Designing a nanobody against a peptidyl-prolyl isomerase

How can a protein loop fit a surface where greasy, polar and charged groups sit side by side? Burying nonpolar surface is generally favorable, but polar groups that lose their water need new partners. This site, on a peptidyl-prolyl cis-trans isomerase from a Chloroflexota bacterium, poses that problem to a 113-residue nanobody. Every effect reported here rests on a computer's assessment of a predicted complex, so neither structures nor outcomes are measured.

Target sequence: MDQDKAATVELDNGGSFTFTLHADKAPRTVDNFIAKATSGFYDGLSFHRVVPGFVAQGGDPKGTGTGGGSQPTELNDLPFDKGAVGVARGGDISVSNDAQWFVCTGDAPHLDGKYTNFGTITAGQDVVDRITVGTRIKSIGVA

Starting nanobody: QVQLQESGGGLVQPGGSLRLSCAASGTGYRFIDHGWYRQAPGKERELVASISIFGLTDYAESVEGRFTISRDNVKNTLYLQMNSLKPEDTAMYYCRDDFSESWGQGTQVTVSS

Numbering runs sequentially along each chain and follows no antibody scheme. At the start, the binder's CDR2 loop makes most of the contacts, with its F54 among hydrophobic target residues that include the target's own F54. All mutations are in the binder, and each design is built on and compared with the best so far, the incumbent.

1. What does Y29I do in CDR1? Result: It is predicted to be harmless, but brings no gain. Neither tyrosine nor isoleucine keeps a steady contact with the target, which probably explains the indifference. The starting design remains the incumbent.

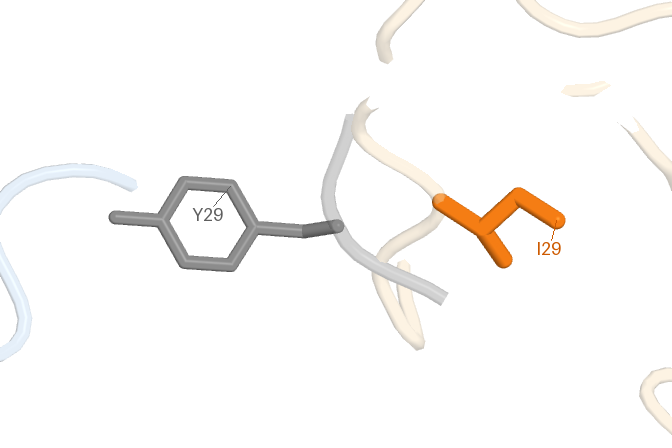
Y29I, with the old binder laid onto the new pose and no target residue near enough to draw; close-ups show old side chains in gray, new ones in orange and target residues in blue. Here and below, any dashes link polar atoms that lie close in one sampled model; the text counts only contacts that most of the models share.

2. How does Y29L compare? Result: Predicted affinity is essentially unchanged. Leucine also makes no lasting contact, and although binder F31 now rests against target V51, that brings no evident benefit. Y29 stays.

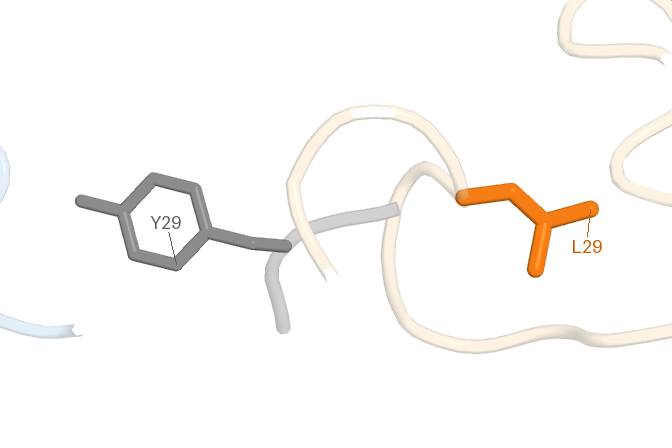
Y29L, with the old binder laid onto the new pose and no target residue close enough to show.

3. What happens when I53V removes one carbon from CDR2? Result: The design outperforms the incumbent in silico and replaces it. Valine keeps isoleucine's backbone hydrogen bond to target R49 and its packing against target F54. Binder F31 gains contact with target F54 and a backbone hydrogen bond to target H110, so the smaller side chain may let CDR1 settle closer.

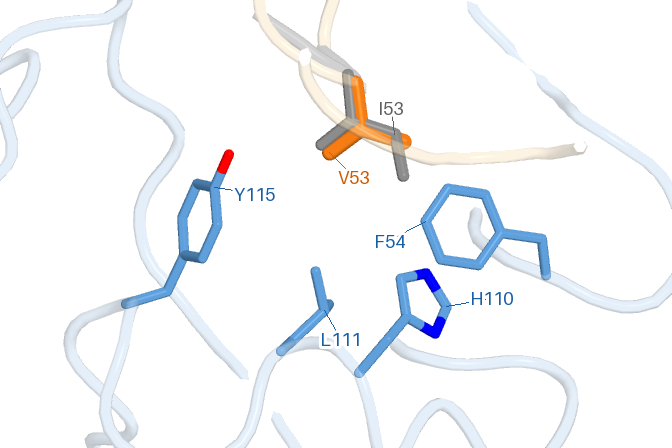
I53V with target F54, H110, L111 and Y115.

4. What comes of pairing F54M with G55D in CDR2? Result: Predicted affinity rises, and both are carried forward. Like phenylalanine, methionine fills the pocket formed by target F54, V55, Q57, A88, F102, L111 and Y115, and its backbone hydrogen-bonds to Q57. Where glycine had no steady contact, aspartate lies against target R49 and forms a salt bridge. That charge pair is a plausible contributor, but the two mutations cannot be credited separately.

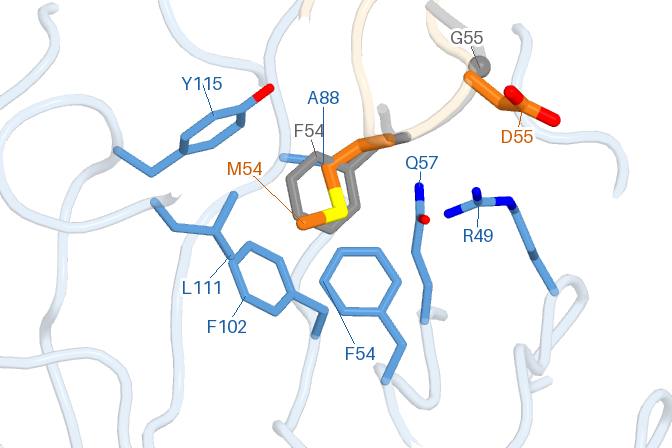
F54M and G55D with target residues including R49, F54, Q57 and F102.

5. How does the binder fare with F31Y in CDR1 and L56R in CDR2? Result: The pair is predicted to be very harmful and is dropped. In the incumbent, binder F31 lies against target H110, and binder L56 against target R89 and N97. The variant yields no reliable pose, so its contacts cannot be read. An arginine beside R89 could be repelled, or the added hydroxyl could fit poorly, but both ideas are conjecture.

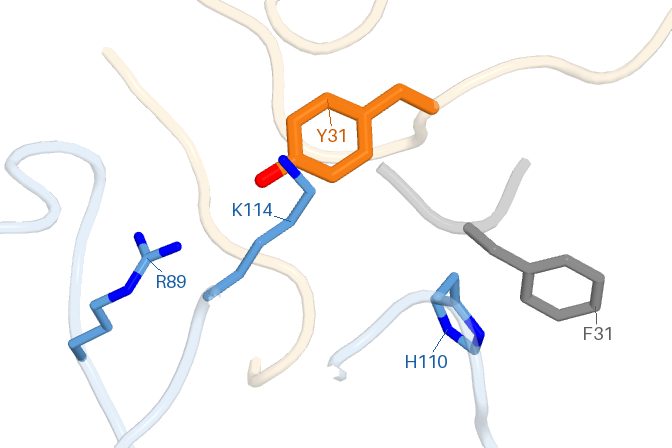
F31Y, with the variant laid onto the earlier design's pose, near target R89, H110 and K114.

6. What about V53A in CDR2 together with F99D in CDR3? Result: The combination is predicted to be helpful and becomes the incumbent. Alanine gives up valine's contact with target F54, but still touches target Y115 and makes backbone hydrogen bonds to both R49 and Y115. At position 99, a phenylalanine that only grazed target K114 becomes an aspartate that forms a salt bridge with it. Either change, or both, could account for the gain.

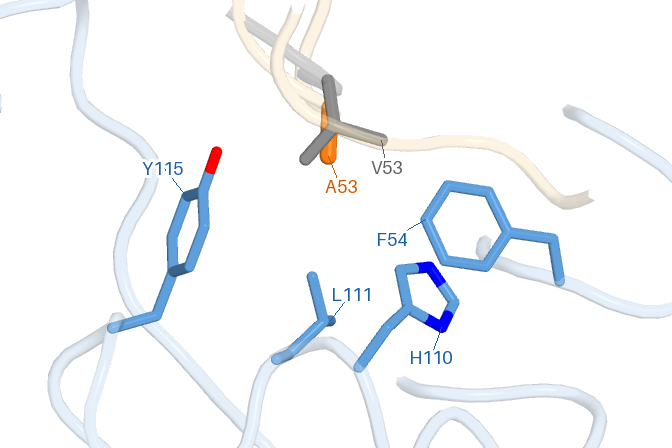
V53A with target F54, H110, L111 and Y115.

7. What does the longer, polar side chain of A53Q do? Result: It underperforms in silico, so alanine stays. Glutamine keeps both backbone hydrogen bonds, adds a hydrogen bond to target H110, and packs against target L111 instead of Y115. Binder F31 replaces binder I32 in packing against H110. The extra bulk may disturb the neighboring CDR1 by more than a new hydrogen bond can repay.

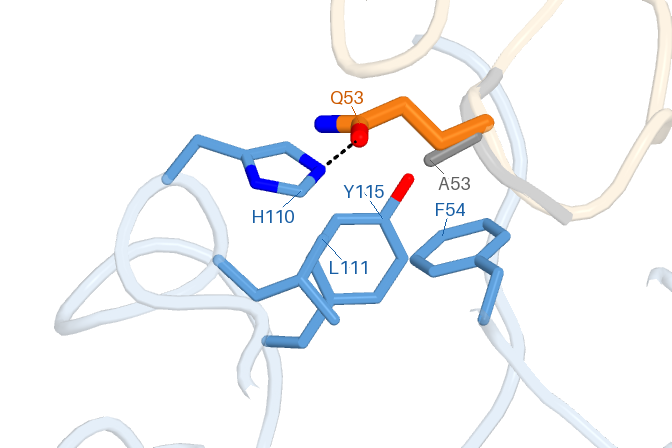
A53Q with target F54, H110, L111 and Y115.

8. What if M54F and D55G restore the original residues at these positions? Result: Predicted affinity falls sharply, and the incumbent stands. Phenylalanine touches the same pocket residues as methionine, but glycine loses the salt bridge to target R49, and binder A53 no longer packs against target Y115. This agrees with design 4 on the value of the M54 and D55 pair, again without separating them.

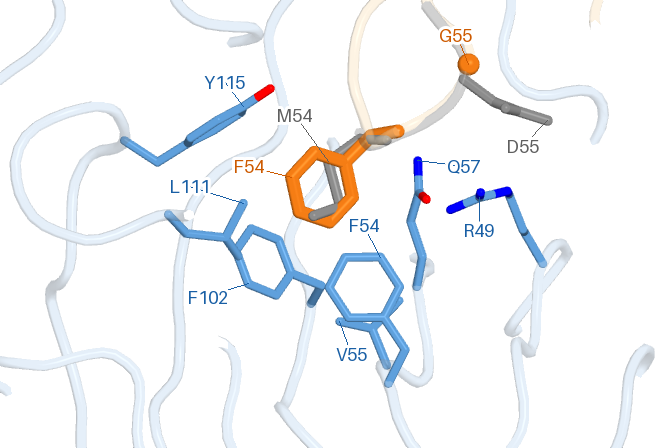
M54F and D55G with target residues including R49, F54, F102 and Y115.

9. What follows when D33V in CDR1 and D99T in CDR3 remove two negative charges? Result: The pair is predicted to be harmful and is not kept. Binder D33 had a salt bridge to target R89 and a hydrogen bond to target Y115, and valine supplies neither. Threonine only brushes target K114, ending a second salt bridge. Binder L56 gains contact with target A88, while binder A53 loses its packing on Y115. The lost polar contacts are a likely cause, though each mutation's share is unknown.

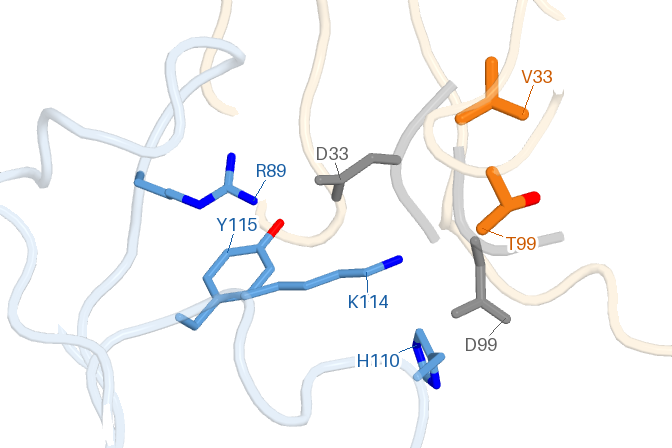
D33V and D99T with target R89, H110, K114 and Y115.

10. How does trimming CDR1 with I32A turn out? Result: It outperforms the incumbent in silico and is adopted. Isoleucine packed against target H110, whereas alanine scarcely reaches it. The contacts do not explain why less packing should help.

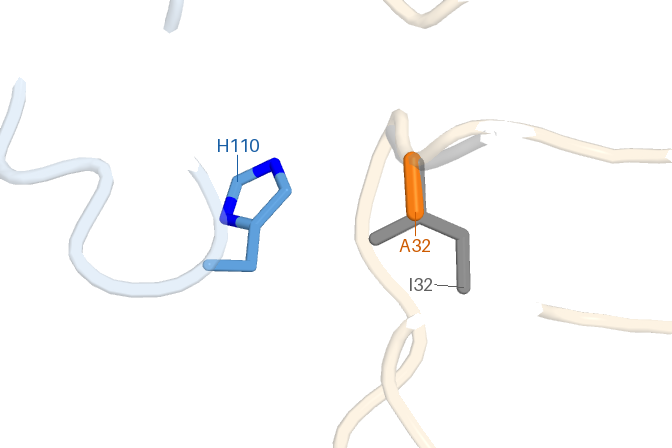
I32A beside target H110.

11. And F31L, one position earlier? Result: Predicted affinity rises, making this the new incumbent. Leucine preserves phenylalanine's packing against target V51 and F54 and its backbone hydrogen bond to target H110. The smaller side chain may fit this nonpolar patch more comfortably, but the unchanged contacts offer no direct explanation.

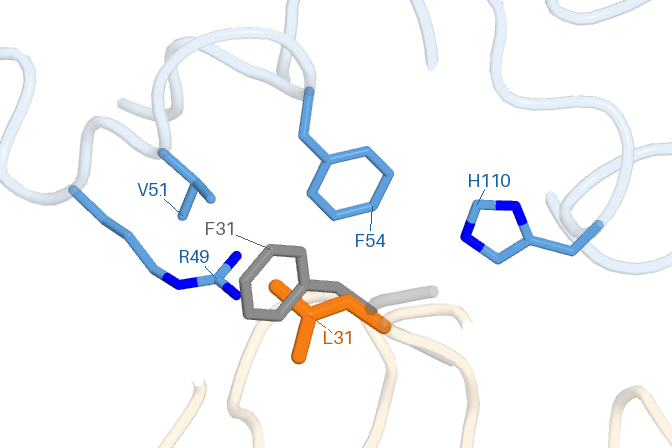
F31L with target R49, V51, F54 and H110.

12. What does M54L do in the pocket? Result: The swap is predicted to be harmless, and with no advantage shown, methionine stays. Leucine loses contact with target F54 and L111, but retains V55, Q57, A88, F102 and Y115, along with the backbone hydrogen bond to Q57. The pocket apparently accepts more than one sizable hydrophobic shape.

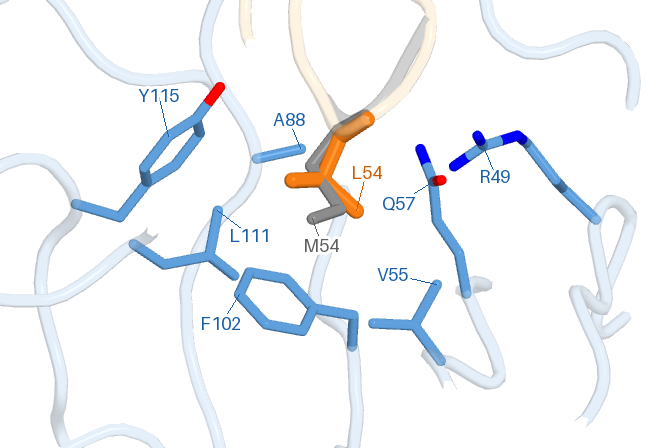
M54L with target residues including V55, Q57, A88, F102 and Y115.

13. What is the effect of S52K in CDR2? Result: The design underperforms in silico and is set aside. Serine touched target G90 and hydrogen-bonded to the backbone of target R89, while lysine lies along G90 and G91 without that bond. Binder L56 picks up target A88, but binder M54 loses target Y115. A long, positive side chain seems a poor substitute for a small hydroxyl beside this arginine-bearing loop.

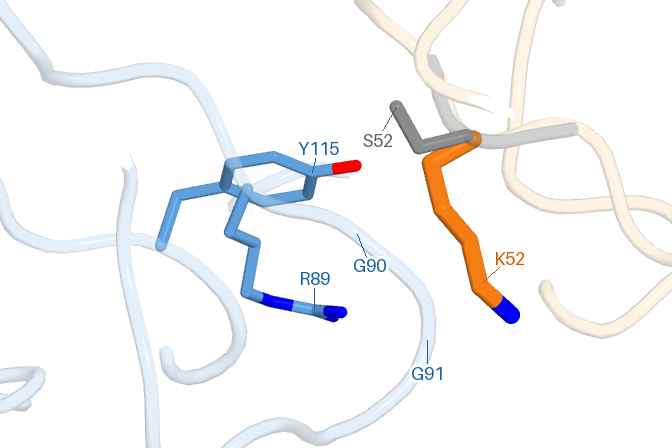
S52K with target R89, G90, G91 and Y115.

14. How do M54S and D55L perform together? Result: Predicted affinity falls steeply, and neither is kept. Serine retains the backbone hydrogen bond to target Q57 and adds a bond to the backbone of target R89, but of methionine's packing partners only A88 remains. Leucine touches target R49 yet cannot pair with its charge, and binder L56 trades target G90 for N97. The largely emptied pocket and the missing salt bridge could both contribute.

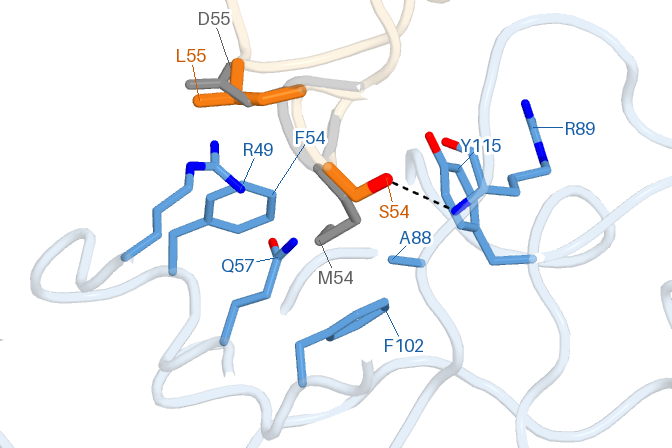
M54S and D55L with target residues including R49, Q57, A88 and R89.

15. What does D99H change in CDR3? Result: It performs about the same in silico, so aspartate stays. In this incumbent, binder D99 rests against target H110 and no longer shows the salt bridge to K114. Histidine makes the same H110 contact, while binder L31 loses touch with target V51. A negative charge here appears dispensable in this setting.

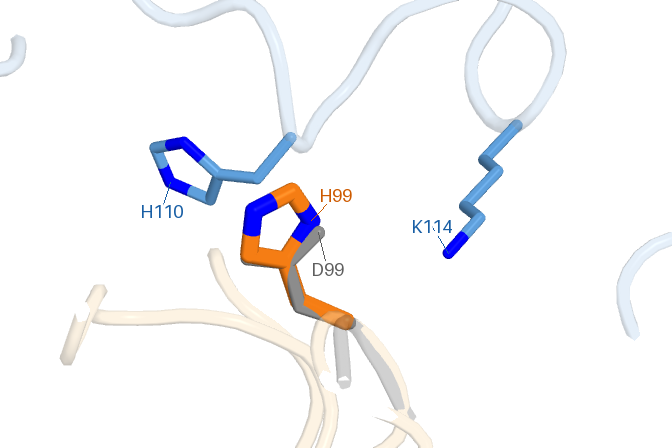
D99H with target H110 and K114.

The best design overall is design 11, which carries F31L, I32A, I53A, F54M, G55D and F99D. It far outperforms the starting nanobody in silico, and its interface is predicted with confidence.

Final sequence: QVQLQESGGGLVQPGGSLRLSCAASGTGYRLADHGWYRQAPGKERELVASISAMDLTDYAESVEGRFTISRDNVKNTLYLQMNSLKPEDTAMYYCRDDDSESWGQGTQVTVSS

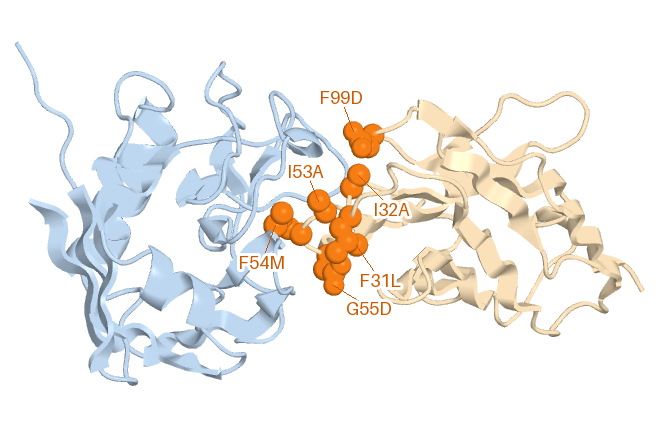
The final complex, with the target in pale blue, the binder in pale orange and side chains that differ from the start as orange spheres.

What does this target want from a binder? The predictions favor an interface centered on CDR2, with methionine or leucine at binder position 54 filling the hydrophobic pocket. Around it, they favor designs with binder D55 paired to target R49 and binder D33 paired to target R89 and Y115, although neither aspartate is tested alone. Binder S52 and D58 hydrogen-bond to the backbone of the target loop from R89 to G91, and binder L56 lies against it.

Modest size is favored nearby, with alanine at binder positions 32 and 53 and leucine at 31, while positions 29 and 99 tolerate some variety. The predictions argue against glutamine at 53, lysine at 52, F31Y combined with L56R, and combinations that strip out the aspartate at 33 or 55, including one that also leaves the pocket underfilled.